The binder covers a long groove between helices of a nucleoid-associated protein from Promicromonospora, APR03_000609. This surface is largely nonpolar, with arginines and acidic side chains along its edges, and the starting design lays two helices against it.

Target sequence: MSTTPEFDVKALAAQTRQMQESMARARERIEQLQATGNDGTGMVTATVGGDGRVLSLRIDPSVIDPTRPDVVEDLVVAATNTAIDALRDLHAESIGAVTEQIGGLLDGLDGSPFGGAGHVPPPEQHR

Starting binder: PSFDFDLRILDAMEKNLPRALELLEEMEKDPKLDYEALEILAQIFKQNRELEREYEREREKER

A model of the two together, with the target as the first chain:
């Protein structure tokens, strides 16, 4: 922050370009994300992609019982929901990094002249 | 809660930036202060702040 009121167009342009690059990186990161979850015992593992699609399931044959399909169904639901919860956390991390920069852009405009005020603040008054 | 919502918010924020960069680049070429351009810039960045607030509200609903 400058000790004198000053509007720096070059700095704001650089910050805006950096924000654009950060958003592109966040989008690319999200598109490449994968998250895993298991049923709590490790017998079923689910993998989901960045858009929330289920990419794969691994099911240990020991839980496959033709007389009790409900067992494997419950384990798949648990593993998938755990993977989705993990993905939600990864999304929040990726987007949170970008959203922190928005305040910086508005702060960059705080030094802009105010037409209604008609004054340049005195240099010694700090702010 | 939809992962598509997250991507739509990010896309909306990104789409606001080319206009802001165009204005800033014009101001770099002509160093005269242009209060109309400054007002437009403030509106663009405030729109992105509002999108961020919408995103944060939706995240809090999911907790």
């Amino acid at each position: 922050m400058s000790t004198t009121p000053e509007f720096d167009v070059k700095a704001l342009a650089a910050q805006t370009r950096q924000m654009q690059e950060s958003m592109a990186r966040a989008r690319e990161r999200i598109e490449q994300l994968q998250a895993t979850g298991n049923d709590g015992t490790g017998m079923v593992t689910a993998t989901v992609g960045g858009d929330g699609r289920v990419l794969s399931l691994r099911i240990d044959p020991s839980v496959i019982d033709p007389t009790r399909p409900d067992v494997v169904e419950d384990l798949v639901v648990a593993a998938t929901n755990t993977a989705i919860d993990a993905l939600r956390d990864l999304h929040a991390e990726s987007i949170g990094a970008v959203t922190e920069q928005i305040g910086g852009l508005l702060d960059g405009l705080d030094g802009s002249p105010f037409g209604g005020a008609g004054h340049v603040p005195p240099p010694e008054q700090h702010r | 809660p939809s992962f598509d919502f997250d991507l739509r918010i990010l896309d909306a924020m990104e789409k606001n930036l080319p206009r802001a960069l165009e204005l800033l680049e014009e101001m770099e070429k002509d160093p005269k202060l242009d209060y109309e351009a400054l007002e437009i810039l403030a509106q663009i960045f405030k729109q992105n702040r509002e999108l961020e607030r919408e995103y944060e509200r939706e995240r809090e609903k999911e907790r």

The structures and effects described here are model predictions, untested by experiment. Each design is built on, and compared with, the best so far, called the template. Replaced residues always belong to the binder, and their contact partners to the target.

## Design 1: positions 7, 33 and 55

Phenylalanine goes in place of Leu7, isoleucine in place of Leu33 and tryptophan in place of Tyr55. Leu7 touches the target's Ile30, Tyr55 touches Ile95, and Leu33 lies in a loop without lasting contact. Predicted binding is stronger, and all three enter the template. Phe7 adds Asp51 and His91 to its partners, while Trp55 adds Ala92 and Gly96. Broader aromatic coverage may explain the gain, though no replacement is isolated.

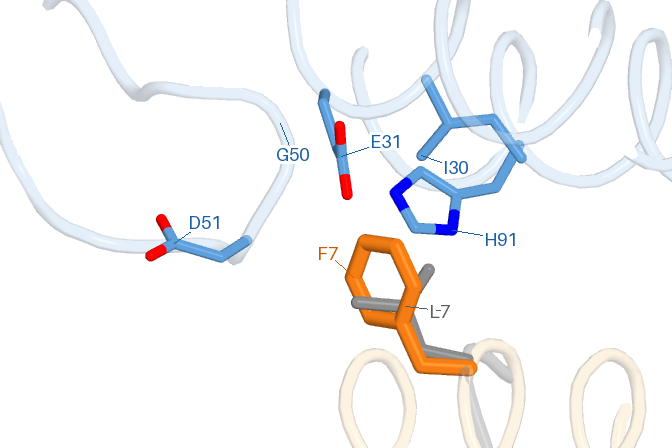
Phenylalanine (orange) in place of Leu7 (gray), with target residues in blue, including Ile30, Asp51 and His91. Each close-up shows one of several predicted models, with close polar atoms joined by dashes; the text follows the consensus of the predictions, so the two can differ.

## Design 2: position 41

Phenylalanine is put in place of Leu41, which grazes the target's Leu109. The result is a large predicted loss. The ring settles against Leu109, but the binder's Phe45 loses Leu12, suggesting that the added bulk disturbs neighboring packing.

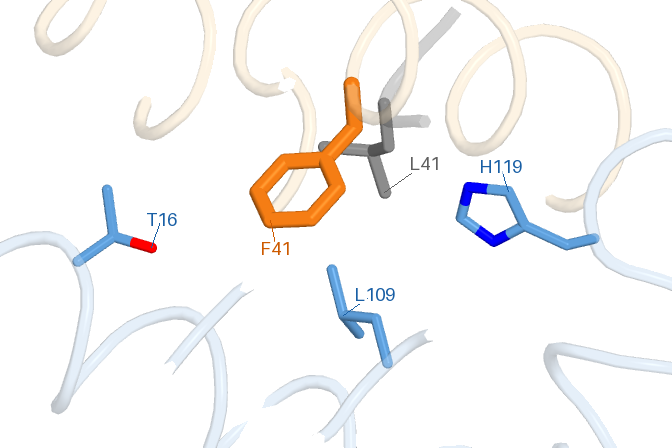
Phenylalanine in place of Leu41, with target Thr16, Leu109 and His119.

## Design 3: positions 11, 21 and 45

This design has glutamate in place of Asp11, lysine in place of Leu21 and tryptophan in place of Phe45. Asp11 forms a salt bridge with the target's Arg27, Leu21 meets Thr16 and Arg17, and Phe45 lies among Leu12, Leu105 and Leu106. Predicted binding is far weaker. The binder cannot be placed reliably, so its new contacts are unknown. Crowding by tryptophan and repulsion between lysine and Arg17 are both conceivable.

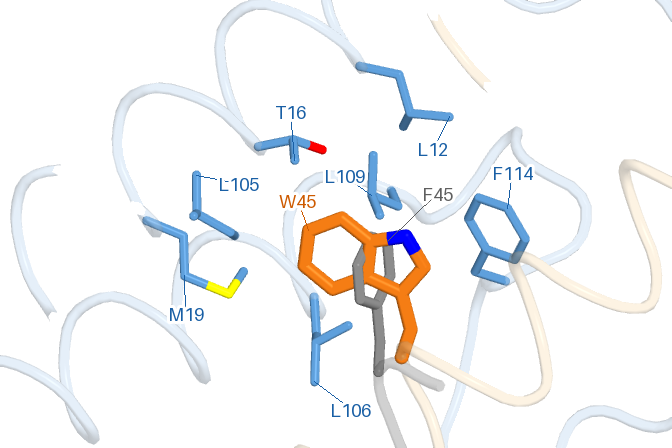
Tryptophan in place of Phe45, with target Leu12, Leu105, Leu106 and Leu109.

## Design 4: position 52

Methionine stands in place of Glu52, a neighbor of the target's Thr99. The replacement is predicted to be harmless but brings no gain, and is not kept. Methionine also reaches Ile102, an advantage perhaps offset as the binder's Arg49 leaves Leu106.

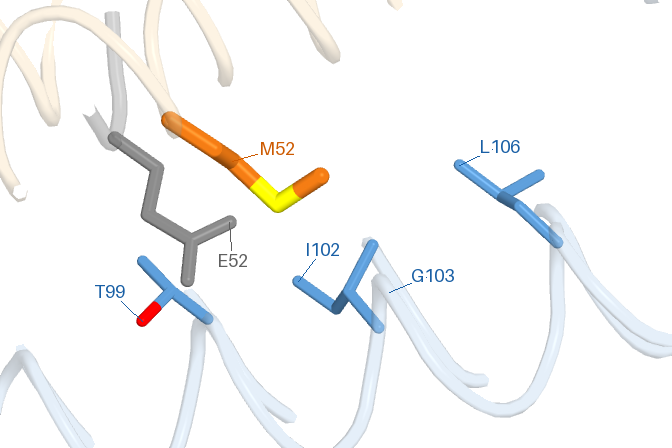
Methionine in place of Glu52, with target Thr99 and Ile102.

## Design 5: position 11

Leucine in place of Asp11 alters the residue paired with the target's Arg27. This is predicted to be harmful. Leucine only brushes the arginine, the binder's Asp6 loses its hydrogen bond to His91, and Phe7 moves off Ile30 and His91. That rearrangement may matter as much as the missing salt bridge.

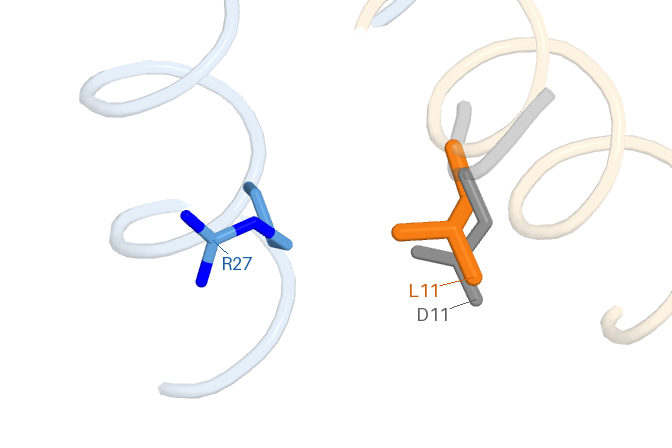
Leucine in place of Asp11, with target Arg27.

## Design 6: positions 42, 45 and 59

Methionines go in place of Ala42 and Phe45, with isoleucine in place of Arg59. Ala42 skims the target's Leu109, Phe45 sits in the leucine cluster, and Arg59 touches Ala92. A large predicted loss follows. Positions 42 and 59 change their contacts little, whereas Met45 trades Leu12 and Leu105 for Leu109. A flexible chain may fill this site less well than a ring.

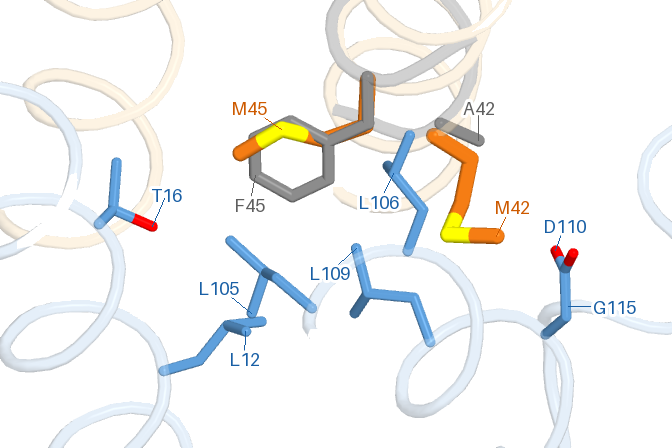
Methionines in place of Phe45 and Ala42, with target Leu12, Leu105, Leu106 and Leu109.

## Design 7: positions 10, 25 and 35

Here phenylalanine is in place of Leu10, aspartate in place of Glu25 and leucine in place of Tyr35. Leu10 lightly contacts the target's Met23, Arg27 and Ile30, Glu25 pairs with Arg17, and Tyr35 touches Phe114. Predicted binding is weaker. Phe10 fits against Met23, Ala26, Arg27, Ile95 and Val98, but the two smaller residues lose their partners. Those losses, and broken hydrogen bonds to Arg88 and His91, may outweigh the new packing.

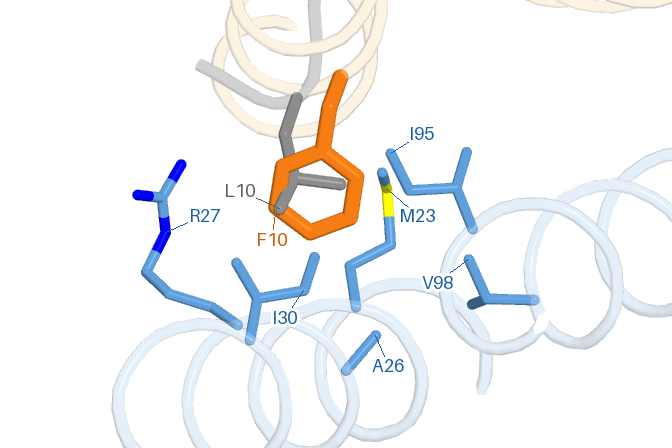
Phenylalanine in place of Leu10, with target Met23, Ala26, Arg27, Ile95 and Val98.

## Design 8: positions 6, 15 and 52

Asparagine comes in place of Asp6, glutamate in place of Lys15 and isoleucine in place of Glu52. Asp6 hydrogen-bonds to the target's His91 and touches Ile95, Lys15 has no regular partner, and Glu52 meets Thr99. The set is predicted to be helpful and joins the template. Asn6 retains only Ile95, Ile52 adds Ile102, and the binder's Arg49 gains a hydrogen bond to the backbone of Leu106. Isoleucine suits this nonpolar patch, but methionine reaches the same residues without benefit, so the credit remains unassigned.

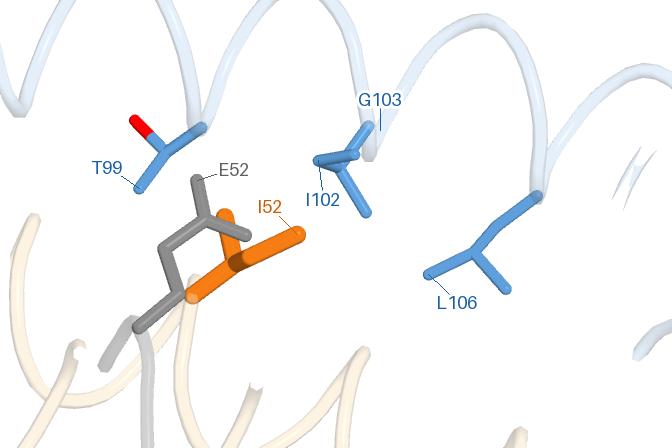
Isoleucine in place of Glu52, with target Thr99, Ile102 and Leu106.

## Design 9: positions 41, 42 and 49

The replacements are methionine in place of Leu41, isoleucine in place of Ala42 and alanine in place of Arg49. The first two positions touch the target's Phe114. Arg49 lies against Leu106, hydrogen-bonds to the backbone there and at Phe114, and pairs with Asp110. Together they give a predicted loss. All three positions lose Phe114, and Ala49 keeps only nonpolar contact with Leu106, probably loosening this edge of the interface.

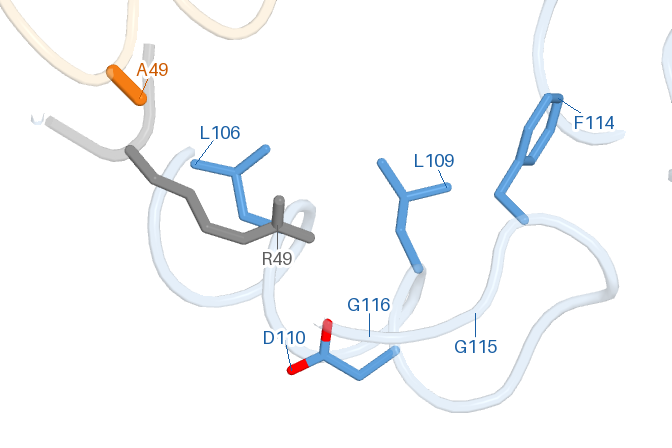
Alanine in place of Arg49, with target Leu106, Asp110 and Phe114.

## Design 10: position 18

Lysine is introduced in place of Pro18, which just reaches the target's Gln20. There is a predicted gain, and Lys18 enters the template. It touches Gln20 just as lightly, so contacts do not explain the result. Proline lacks the backbone hydrogen that a helix needs, and removing it may steady the binder's first helix.

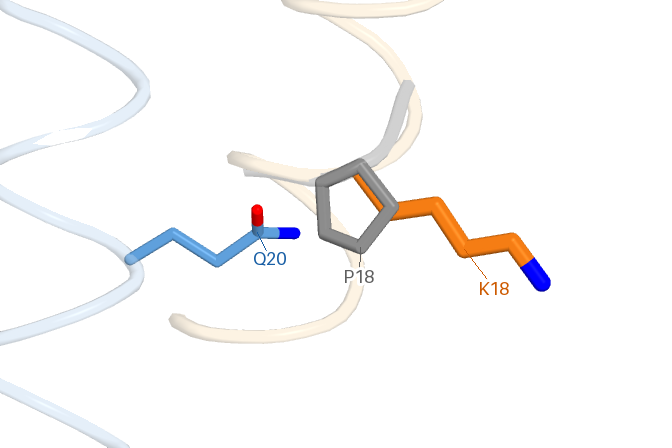
Lysine in place of Pro18, with target Gln20.

## Design 11: positions 7, 20 and 49

Tyrosines go in place of Phe7 and Arg49, and leucine in place of Ala20. Phe7 touches the target's Ile30 and His91, Ala20 grazes Thr16, and Arg49 holds Leu106 and Asp110. The combination is predicted to be harmful. Tyr7 keeps both partners, Leu20 meets Thr16 more fully, and Tyr49 exchanges arginine's polar links for a hydrogen bond to Asp107. That exchange, or a poorly accommodated hydroxyl at position 7, could be responsible.

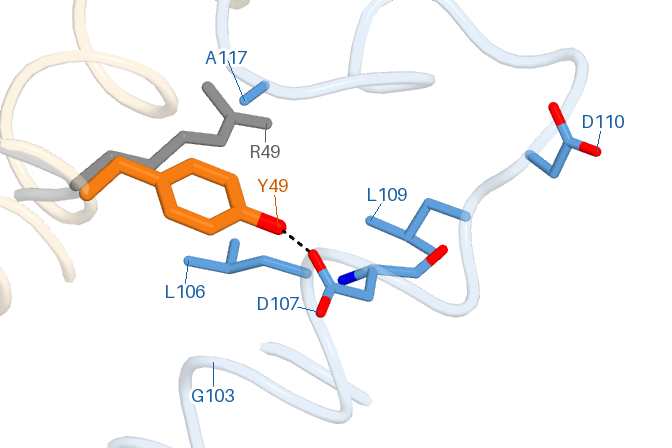
Tyrosine in place of Arg49, with target Leu106, Asp107 and Asp110.

## Design 12: positions 6, 14 and 49

This design carries phenylalanine in place of Asn6, serine in place of Glu14 and asparagine in place of Arg49. Asn6 touches the target's Ile95, Glu14 lies against Met23 and pairs with Arg27, and Arg49 holds Leu106 and Asp110. Predicted binding is much weaker. Phe6 adds His91, but Ser14 only skims Gln20 and Met23, and Asn49 turns to Ala117 and Gly118. Shorter side chains likely surrender packing and charge pairing on both helices.

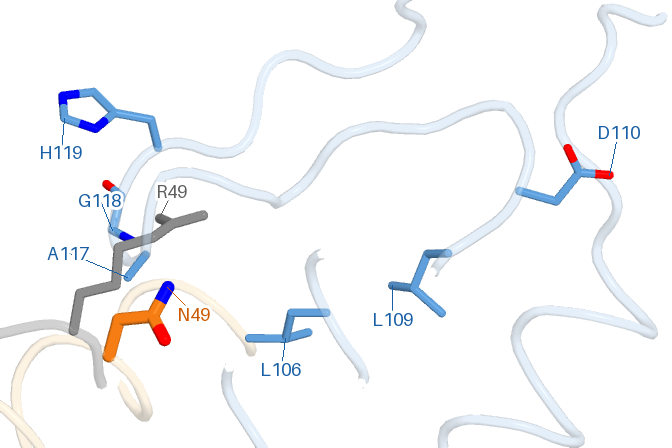
Asparagine in place of Arg49, with target Leu106, Asp110, Ala117 and Gly118.

## Design 13: positions 24, 49 and 59

Alanine appears in place of Leu24, phenylalanine in place of Arg49 and histidine in place of Arg59. Leu24 touches the target's Leu12 and Ala13, Arg49 holds Leu106 and Asp110, and Arg59 brushes Ala92, Glu93 and Gly96. Predicted binding is about the same, and the template stands. Ala24 keeps only Ala13, Phe49 makes glancing contacts, and the binder's Glu14 loses its salt bridge. New contacts by the binder's Phe3 and Asn6 may compensate. Arg49 is evidently not indispensable.

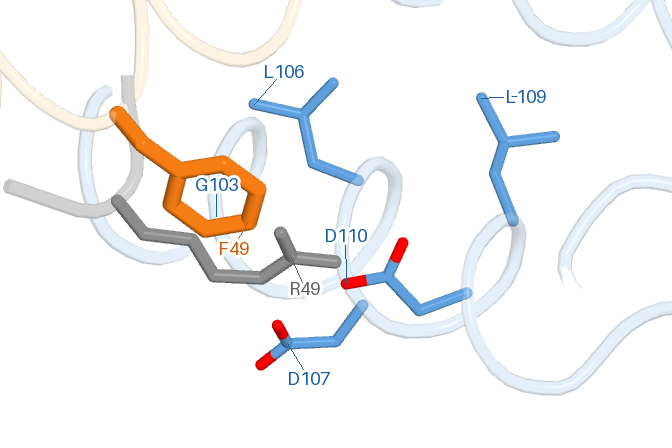
Phenylalanine in place of Arg49, with target Leu106, Asp107 and Asp110.

## Design 14: position 36

Aspartate goes in place of Glu36, which has no lasting contact with the target. The replacement is predicted to be neutral and is left behind. Aspartate also finds no partner and preserves the charge.

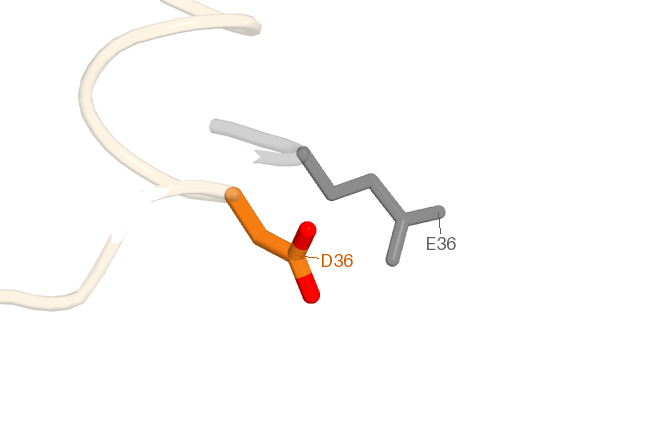
Aspartate in place of Glu36, with no target residue near enough to show.

## Design 15: positions 10, 14 and 55

Tryptophan is set in place of Leu10, threonine in place of Glu14 and isoleucine in place of Trp55. Leu10 touches the target's Met23 and Ile95, Glu14 engages Met23 and Arg27, and Trp55 covers Ala92, Ile95 and Gly96. The predicted loss is large. Trp10 swaps Ile95 for Ala26 and Val98, Thr14 loses the salt bridge, and Ile55 touches only Thr99. The binder's Phe7 and Met13 also lose contacts, suggesting a wider loss of fit.

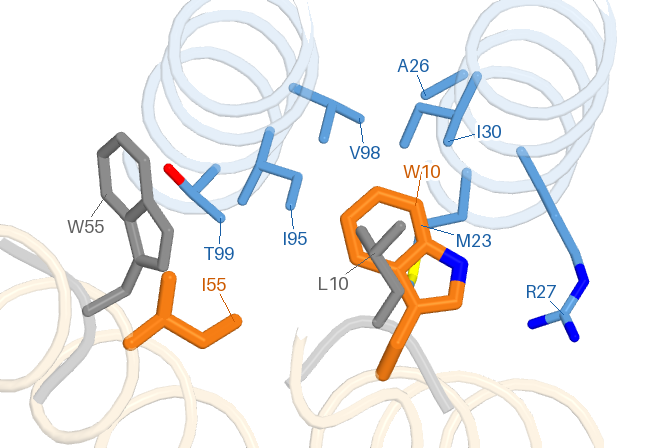
Tryptophan in place of Leu10 and isoleucine in place of Trp55, with target Met23, Ile95, Val98 and Thr99.

## Design 16: position 55

Phenylalanine in place of Trp55 changes the ring over the target's Ala92, Ile95 and Gly96. This is predicted to be harmless, with no gain to carry forward. All three contacts persist, so a single ring appears sufficient for the shallow surface that alanine and glycine leave.

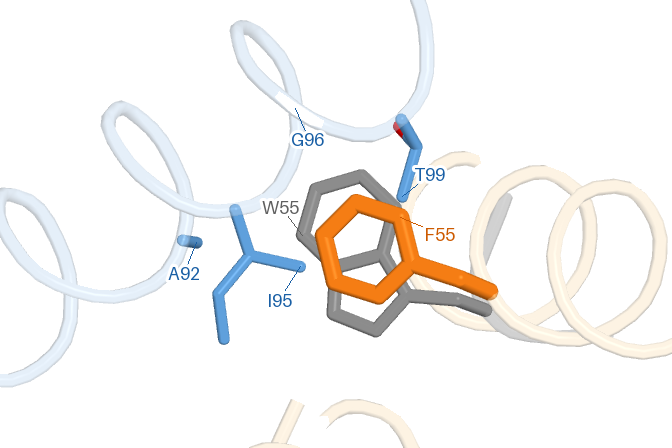
Phenylalanine in place of Trp55, with target Ala92, Ile95 and Gly96.

## Design 17: positions 11, 18 and 45

Histidine goes in place of Asp11, leucine in place of Lys18 and tyrosine in place of Phe45. Asp11 pairs with the target's Arg27, Lys18 grazes Gln20, and Phe45 touches Leu12, Leu106 and Leu109. Predicted binding hardly changes, and none is kept. His11 has no partner, Leu18 rests on Gln20, and Tyr45 gives up Leu12 while gaining Phe114 and a hydrogen bond to Thr16. These gains may balance the lost salt bridge.

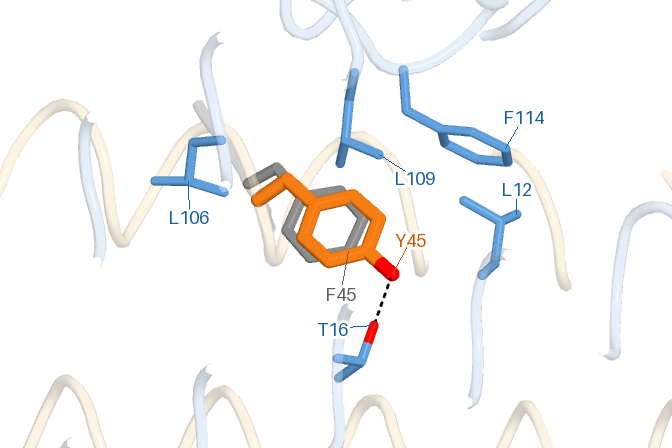
Tyrosine in place of Phe45, with target Thr16, Leu106, Leu109 and Phe114.

## What the target asks of a binder

Design 10 is the best overall, with a confidently modelled interface and far stronger predicted binding than the start. It carries Asn6, Phe7, Glu15, Lys18, Ile33, Ile52 and Trp55.

Final binder: PSFDFNFRILDAMEENLKRALELLEEMEKDPKIDYEALEILAQIFKQNRELIREWEREREKER

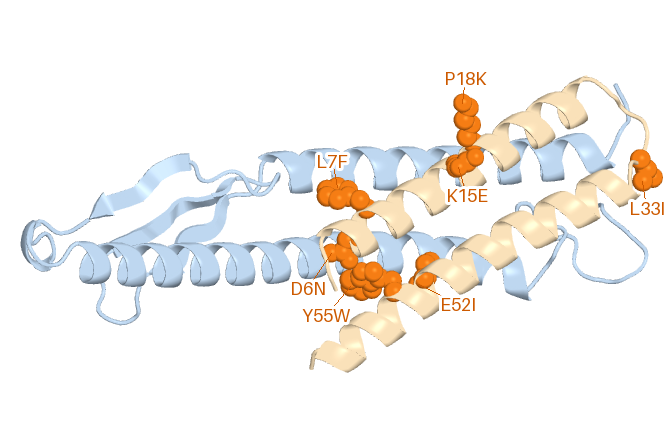
The final complex, with the target pale blue, the binder pale orange and side chains that differ from the start as orange spheres.

The predictions favor a nonpolar face along both binder helices. On the first, Phe3 and Phe7 flank the target's His91, while Leu10, Met13, Leu17, Leu21 and Leu24 follow the target helix from Met23 back to Leu12. On the second, position 45 suits phenylalanine, or possibly tyrosine, among the target's leucines. Isoleucine at 52 covers Thr99 and Ile102, and tryptophan or phenylalanine at 55 covers Ala92, Ile95 and Gly96.

At the edges, the favored binder sets Asp11 and Glu14 against the target's Arg27, Glu25 against Arg17, and Arg49 against Asp110, although some of these pairs can be lost when other contacts form.

Single replacements argue against proline at 18, leucine at 11 and phenylalanine at 41. Less certainly, because other replacements accompany them, the predictions disfavor large rings at 10, short side chains at 14 and 49, and methionine or tryptophan at 45.